Client: The target is an anti-sigma factor antagonist from Streptomyces: MTADEELDTSRPAPSVLAPAGELDMDSIGPLTAEIETALARHNSVVLDASNISFGDSMFLRLVLSTHNQGDLRIAAPSPAVTRLFRVVGADTVLRIYPTLNDALAA

The starting nanobody, numbered sequentially rather than by an antibody scheme, is: QVQLVESGGGLVQPGGSLRLSCAASGRTFKHITMNWVRQPPGKGLEWVSGINSNGNRTTYADSVEGRFTIIRDNDKKMVYLQMTSLKTEDTAVYYCAKGIHLPFILMLDYEGQGTQVTVSS

In silico complex, binder last:
Amino acid sequence: MTADEELDTSRPAPSVLAPAGELDMDSIGPLTAEIETALARHNSVVLDASNISFGDSMFLRLVLSTHNQGDLRIAAPSPAVTRLFRVVGADTVLRIYPTLNDALAA
Amino acid sequence: QVQLVESGGGLVQPGGSLRLSCAASGRTFKHITMNWVRQPPGKGLEWVSGINSNGNRTTYADSVEGRFTIIRDNDKKMVYLQMTSLKTEDTAVYYCAKGIHLPFILMLDYEGQGTQVTVSS
């Protein structure tokens, strides 16, 4: 960082969460807790969804609930997550970015 | 958190117009989806209209499409419902709500007192 270039650091960087694998009733707990912490600390969270291989209705409800609570950005959703969002129309309301860098710059 | 206060209701004749306002608080307002819902006398809540966070996508219940317009102003933290061609069936308490209305998904949070709209001759 140079002295002449003020990076977009005017507010705290959001927490980046990058869960992997299948997210369902049995496995959603850790992500839920991390989201609650991120919202409490920054009122924001960036979800890197590139390594999520499957998400069910529990994952979907968590994502939509988070969107209703604060600044949620979805980065690089996997094909499975992209399909889930499209089927239910969540892609029309969620803030989705092709890459993690795009989500962080937003 | 976002807190919501509705205003602008009143008594109008059929065919009349009203503009409802919703004043929001909280710095996350500009990131969330906003909606209007209404409760007709003696009935449950029904969703009326929704608008995404930047305002470029709006949705309407079939019963109001073409007559109502949802608008948001993120700088002023306001949501509006411009109602025209009002009918007696539009009589209800109207609430501003944050959240999601999608096929098979209803996740709406409303906390205001609502504003009464009465349409009668």
């Amino acid at each position: 960082m140079t002295a002449d270039e003020e990076l977009d650091t005017s507010r705290p960087a959001p927490s980046v969460l990058a869960p992997a694998g299948e997210l369902d009733m049995d496995s959603i707990g850790p992500l839920t807790a991390e989201i609650e912490t991120a919202l409490a600390r920054h009122n924001s969270v960036v979800l890197d969804a590139s390594n999520i291989s499957f998400g069910d209705s529990m994952f979907l409800r968590l994502v939509l609930s988070t969107h209703n609570q604060g600044d949620l950005r979805i980065a690089a959703p996997s094909p499975a997550v992209t399909r889930l969002f499209r089927v239910v129309g969540a892609d029309t309301v969620l803030r989705i970015y092709p890459t993690l860098n795009d989500a962080l710059a937003a | 958190q976002v807190q919501l206060v509705e205003s602008g209701g009143g008594l109008v004749q059929p065919g009349g117009s009203l503009r409802l306002s919703c004043a929001a608080s909280g710095r996350t307002f500009k990131h969330i989806t906003m909606n209007w819902v209404r409760q007709p006398p003696g009935k449950g809540l029904e969703w009326v209209s929704g608008i995404n966070s930047n305002g470029n996508r709006t949705t309407y219940a079939d019963s109001v499409e073409g007559r109502f317009t949802i608008i948001r102003d993120n700088d002023k933290k306001m949501v509006y419902l411009q109602m025209t061609s009002l009918k007696t069936e539009d009589t209800a308490v109207y609430y501003c709500a944050k959240g999601i209305h999608l096929p098979f998904i209803l996740m709406l949070d409303y906390e205001g007192q609502g504003t009464q709209v009465t349409v009668s001759s």

Consultant: Every structure and binding effect discussed here is computed, and none is measured.

Client: Is I100L in the binder a neutral mutation as far as binding goes?

Consultant: No, it is predicted to be detrimental. Ile100 nestles against the target's helical residues Leu64, His67 and Val93, whereas the mutant has no reliable pose. Leucine is just as hydrophobic but branches farther from the backbone, so shape probably matters here.

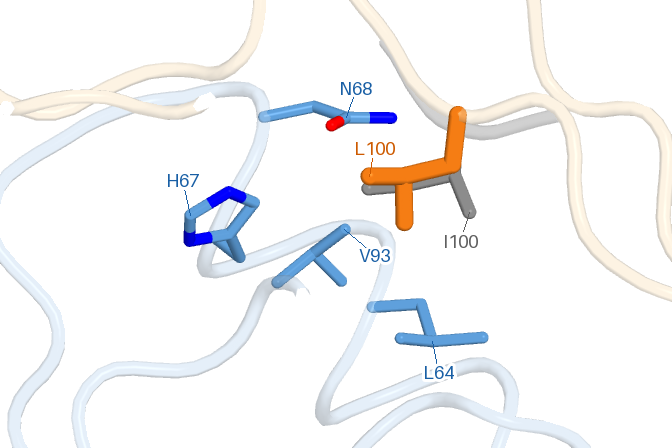
I100L near target Leu64, His67, Asn68 and Val93, with the old side chain gray, the new one orange and target residues blue. Each close-up shows one of several predicted models, with close polar atoms joined by dashes; the discussion ignores those that don't recur across predictions.

Client: Does the G99K mutant lose or gain affinity?

Consultant: It loses predicted affinity. Gly99 only grazes the target's Asn68, and with lysine the binder cannot be placed with confidence. A long side chain may not fit, or the loop may need glycine's flexibility.

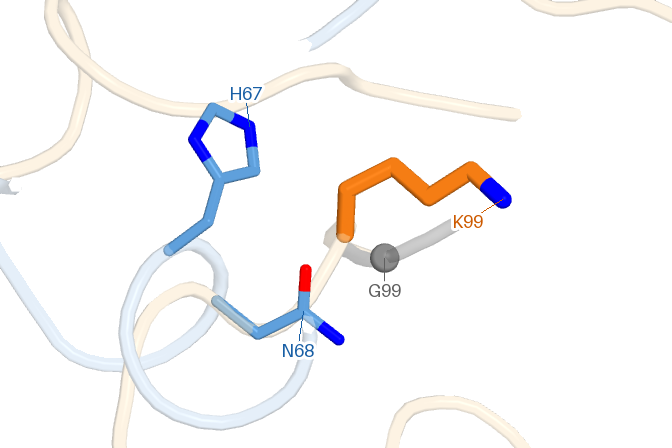
G99K laid onto the earlier design's pose, beside target His67 and Asn68.

Client: Where does L102H land relative to the starting design?

Consultant: Below it in predicted binding. Leu102 lies against the target's Gly89, Ala90 and Val93, while the mutant's pose is uncertain. That largely nonpolar patch plausibly suits leucine better than a polar ring.

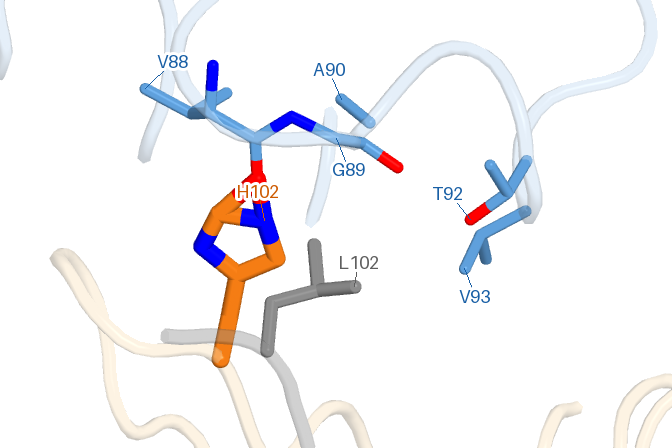
L102H among target Val88, Gly89, Ala90, Thr92 and Val93.

Client: Does T33Y raise, lower or preserve binding?

Consultant: It lowers modelled binding. Thr33 hydrogen-bonds to the target's His67, and no dependable complex emerges with tyrosine. Its hydroxyl sits at the end of a bulky ring, perhaps too far out to serve.

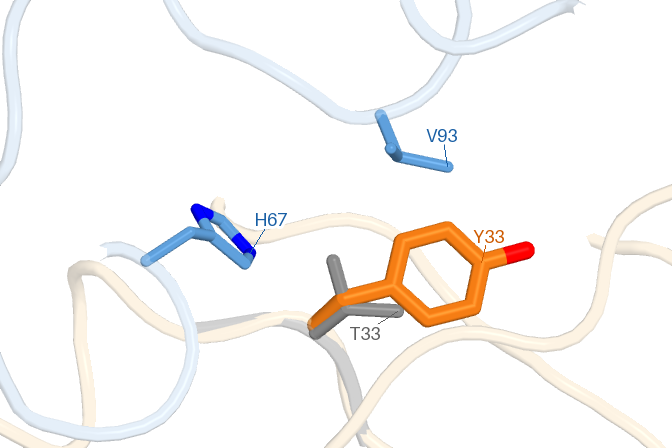
T33Y beside target His67 and Val93.

Client: Would dropping R27K from the panel mean missing a better binder?

Consultant: No, it is expected to bind about the same, so the starting design remains the current lead. Arg27 hydrogen-bonds to the backbone of the target's His42, while lysine finds no lasting partner. That bond seems to contribute little.

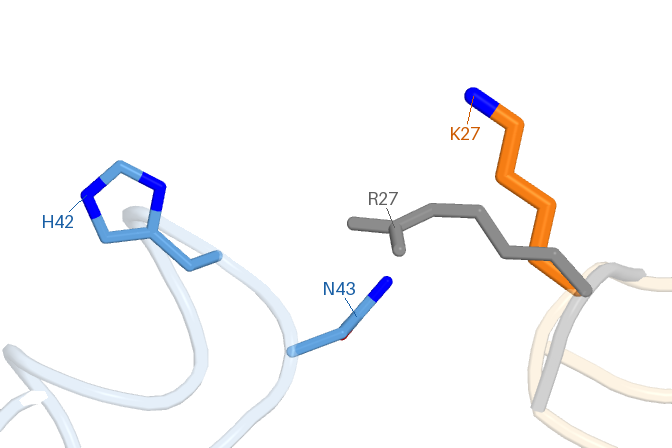
R27K near target His42 and Asn43.

Client: Following I32L, how does the binder compare with the current lead?

Consultant: It is predicted to bind better and becomes the current lead. Ile32 merely brushes the target's His67, Asn68 and Gly70. Leu32 settles against Asn68, as the binder's Ile100 now does too. The altered branching may fit the end of this target helix more snugly.

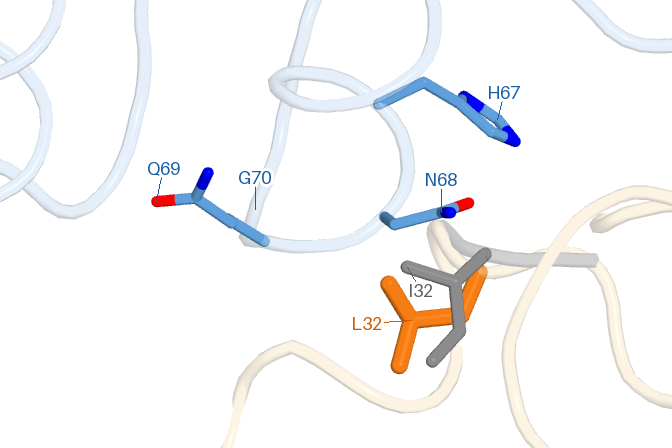
I32L alongside target His67, Asn68, Gln69 and Gly70.

Client: Is H31F neutral for binding?

Consultant: No, it is computed to be beneficial and is carried forward. Both rings rest against the target's Asp71 and Arg95, though phenylalanine gives up histidine's hydrogen bond to Arg95. Covering these strand residues appears to matter more than that bond, and aromatic faces often pair well with arginine.

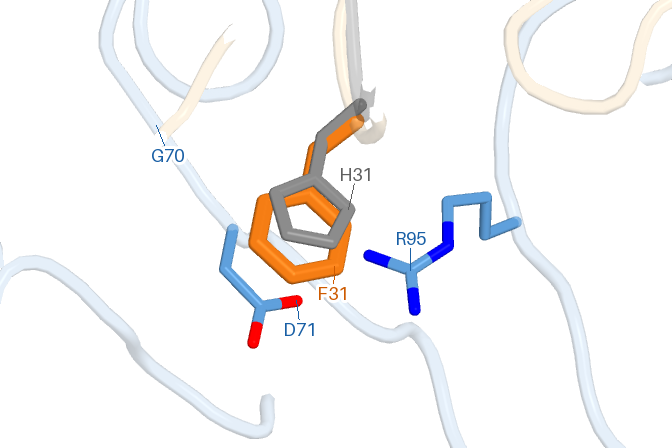
H31F with target Gly70, Asp71 and Arg95.

Client: Does R57H gain or lose affinity against the current lead?

Consultant: It gains predicted affinity and is kept. Arginine and histidine both lean on the target's Thr92. Elsewhere, the binder's Thr33 adds a backbone hydrogen bond to target His67, while its Ile100 loses contact with target His67 and Asn68. A compact, mostly neutral ring may let the binder seat differently.

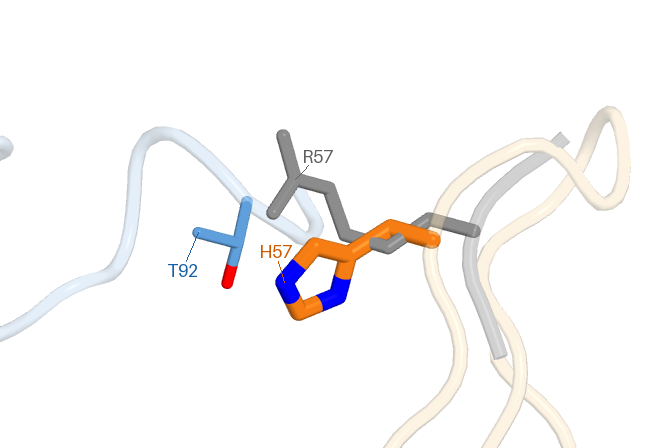
R57H next to target Thr92.

Client: Where does N54D land?

Consultant: On par in modelled binding, so the current lead stands. Neither asparagine nor aspartate engages the target consistently, which may be why the added charge is tolerated.

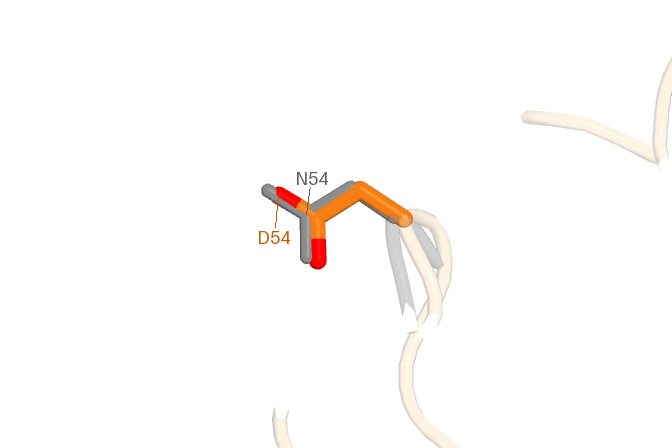
N54D, with no target residue near enough to draw.

Client: Tell me whether N52M raises, lowers or preserves binding.

Consultant: It lowers predicted binding sharply. Asn52 skims the target's Thr92 and Val93. Methionine presses onto Val93, and the binder's Ile100 regains target His67. These added contacts don't explain the decline, though crowding is a possibility.

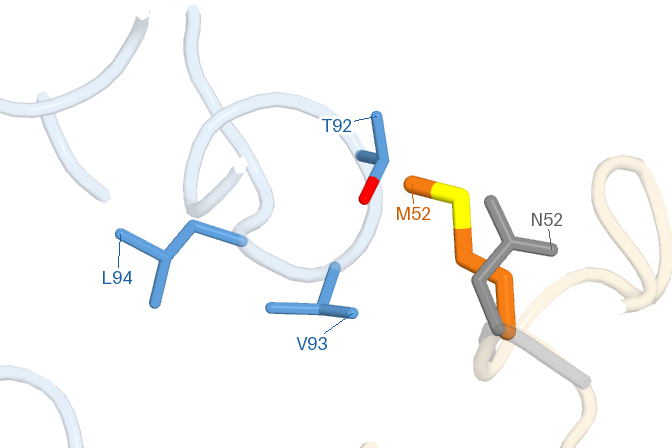
N52M near target Thr92, Val93 and Leu94.

Client: If I leave out R27W, do I miss a better binder?

Consultant: No, its computed binding is about the same, and it is not adopted. In the current lead, Arg27 sits near the target's Arg11, another positive charge. Tryptophan removes that pairing and lies against target Arg11 and Asn43, with no evident benefit.

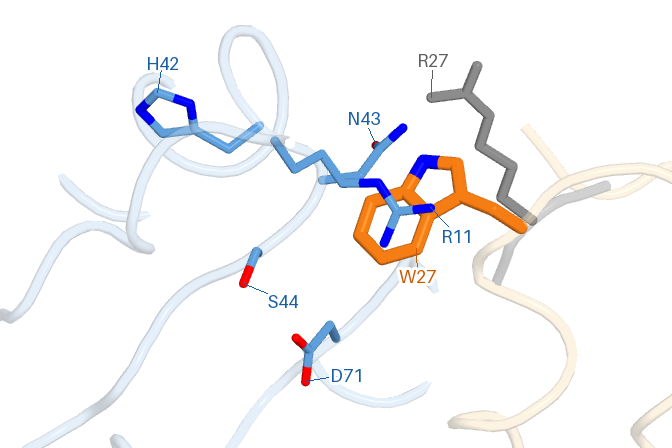
R27W among target Arg11, His42, Asn43, Ser44 and Asp71.

Client: After H57S, how does the binder compare?

Consultant: It is expected to bind worse than the current lead. Histidine sits against the target's Thr92, which serine scarcely reaches. The binder's Ile100 recovers its contact with target His67, but that apparently cannot make up for the shorter side chain.

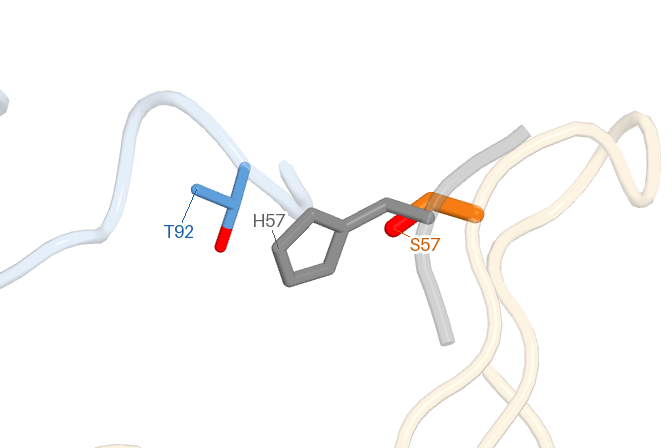
H57S beside target Thr92.

Client: Are F31R, N52I and H57L neutral when made together?

Consultant: No, they are predicted to be highly detrimental. In the current lead, Phe31 covers target Asp71 and Arg95, His57 meets target Thr92, and Asn52 lightly touches target Thr92 and Val93. The mutant has no trustworthy pose, and no single mutation can be blamed.

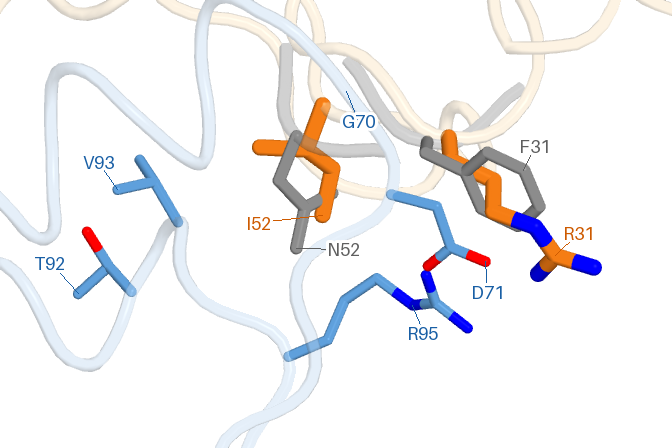
F31R and N52I with target Gly70, Asp71, Thr92, Val93 and Arg95.

Client: Does I100S lose or gain affinity?

Consultant: It loses modelled affinity. Ile100 packs against the target's Leu64 and Val93, while serine only grazes them and Asn68. The binder's Thr33, Leu102 and Ile105 pick up packing, but its Met107 loses a backbone hydrogen bond to target Asn68. A small polar residue probably leaves this hydrophobic spot underfilled.

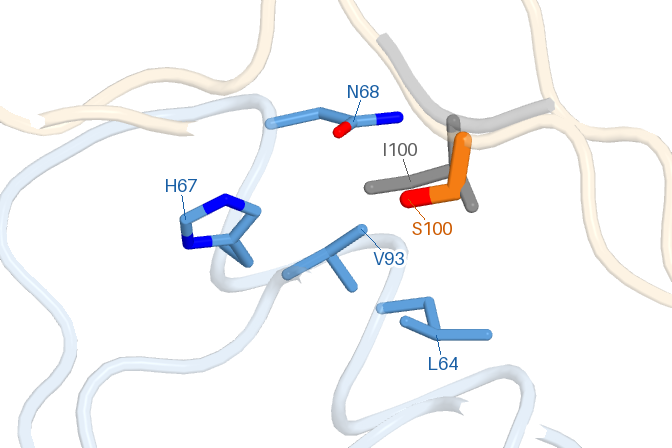
I100S near target Leu64, His67, Asn68 and Val93.

Client: Where does R27F land relative to the current lead?

Consultant: Far below it in predicted binding. Arg27's charge near target Arg11 disappears, but phenylalanine makes no stable contact. The binder's Thr28 leaves target Gly70 and its Thr33 loses the backbone bond to target His67, while its Ile100 gains target His67 and Asn68. Since lysine and tryptophan are tolerated, this wider shift is a likelier cause than losing arginine.

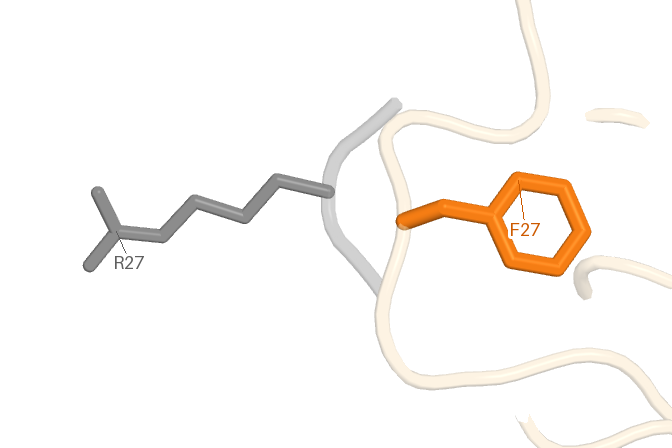
R27F, with the old binder laid onto the new pose and no target residue close enough to draw.

Client: Do K30P, N54D and I100V together raise, lower or preserve binding?

Consultant: They raise computed binding, and all are carried forward. Positions 30 and 54 make no persistent target contact before or after. Val100 keeps isoleucine's packing on target Leu64 and Val93, while the binder's Ile105 gains target Leu60 and its Leu32 loses target Asn68. Proline may stiffen its loop, and valine retains isoleucine's branching near the backbone. Still, no mutation can take sole credit, and N54D alone looks neutral.

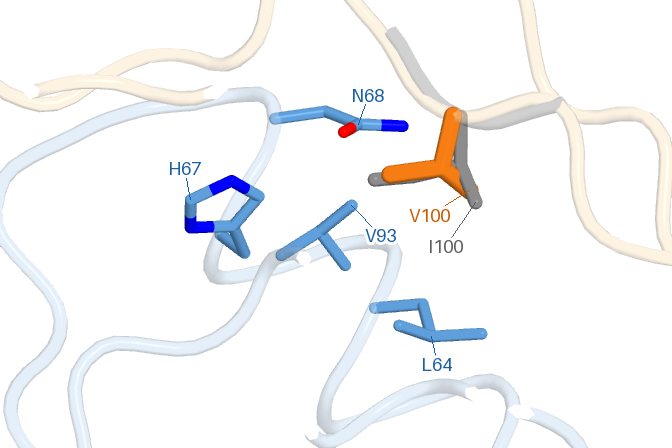
I100V among target Leu64, His67, Asn68 and Val93.

Client: Would skipping the mutant with S53N, I105V and M107G cost me a better binder?

Consultant: No, predicted binding falls steeply. In the current lead, Ser53 just reaches target Arg95, and Ile105 fits against target Leu60, Leu64 and Val88. The binder's Met107 lies along target Leu64 and Ser65, with a backbone hydrogen bond to Asn68. The mutant's placement is unresolved. Lost hydrophobic bulk is a plausible cause, but the mutations' effects cannot be separated.

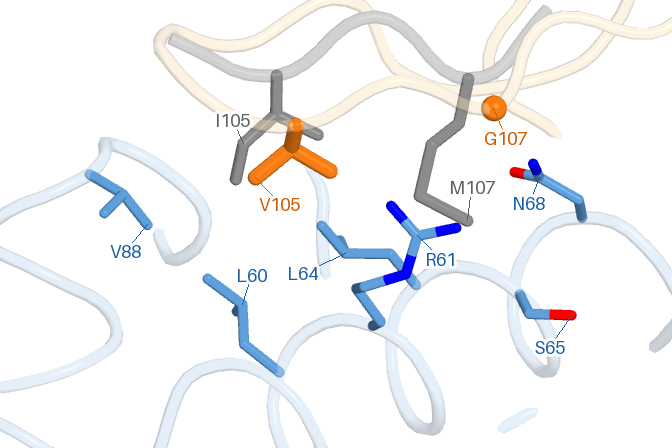
I105V and M107G with target Leu60, Arg61, Leu64, Ser65, Asn68 and Val88.

Client: Following T33M, how does binding compare with the current lead?

Consultant: It is predicted to be much worse. Methionine keeps the backbone hydrogen bond to target His67 and reaches target Val93, but forfeits threonine's side-chain bond to His67. The binder's Leu32 regains target Asn68, while its Ile105 loses target Leu60. Taken with T33Y, this suggests a need for a small hydrogen-bonding side chain.

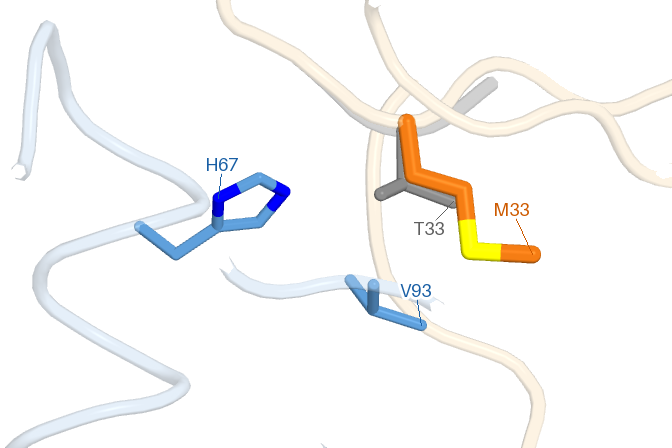
T33M next to target His67 and Val93.

Client: Which design comes out best overall?

Consultant: The one carrying K30P, H31F, I32L, N54D, R57H and I100V. It is predicted to bind far better than the start, with a confidently modelled interface. Its sequence is: QVQLVESGGGLVQPGGSLRLSCAASGRTFPFLTMNWVRQPPGKGLEWVSGINSDGNHTTYADSVEGRFTIIRDNDKKMVYLQMTSLKTEDTAVYYCAKGVHLPFILMLDYEGQGTQVTVSS

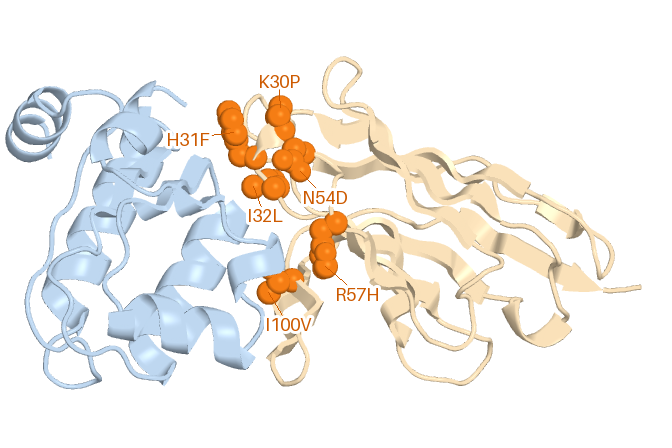
The whole final complex, with the target pale blue, the binder pale orange and side chains that differ from the start as orange spheres.

Client: What does this target want from a binder?

Consultant: The predictions favor a hydrophobic binder loop over the target's helices: Val100 on Leu64 and Val93, Leu102 on Gly89 and Ala90, Ile105 on Leu60, Leu64 and Val88, and Met107 on Leu64 and Ser65, with its backbone bond to Asn68. Position 100 seems to need a nonpolar side chain branched near the backbone.

Beside that loop, they favor the binder's small Thr33 hydrogen-bonding to target His67, its aromatic Phe31 over target Asp71 and Arg95, and its compact His57 on target Thr92. The binder's Leu32 and Thr28 cover the target loop at Gly70.

They disfavor leucine or serine at binder position 100, lysine at 99, histidine at 102, bulky residues at 33, methionine at 52, serine at 57 and phenylalanine at 27. Extra contact alone is a poor guide, since several mutants add packing yet lose predicted affinity.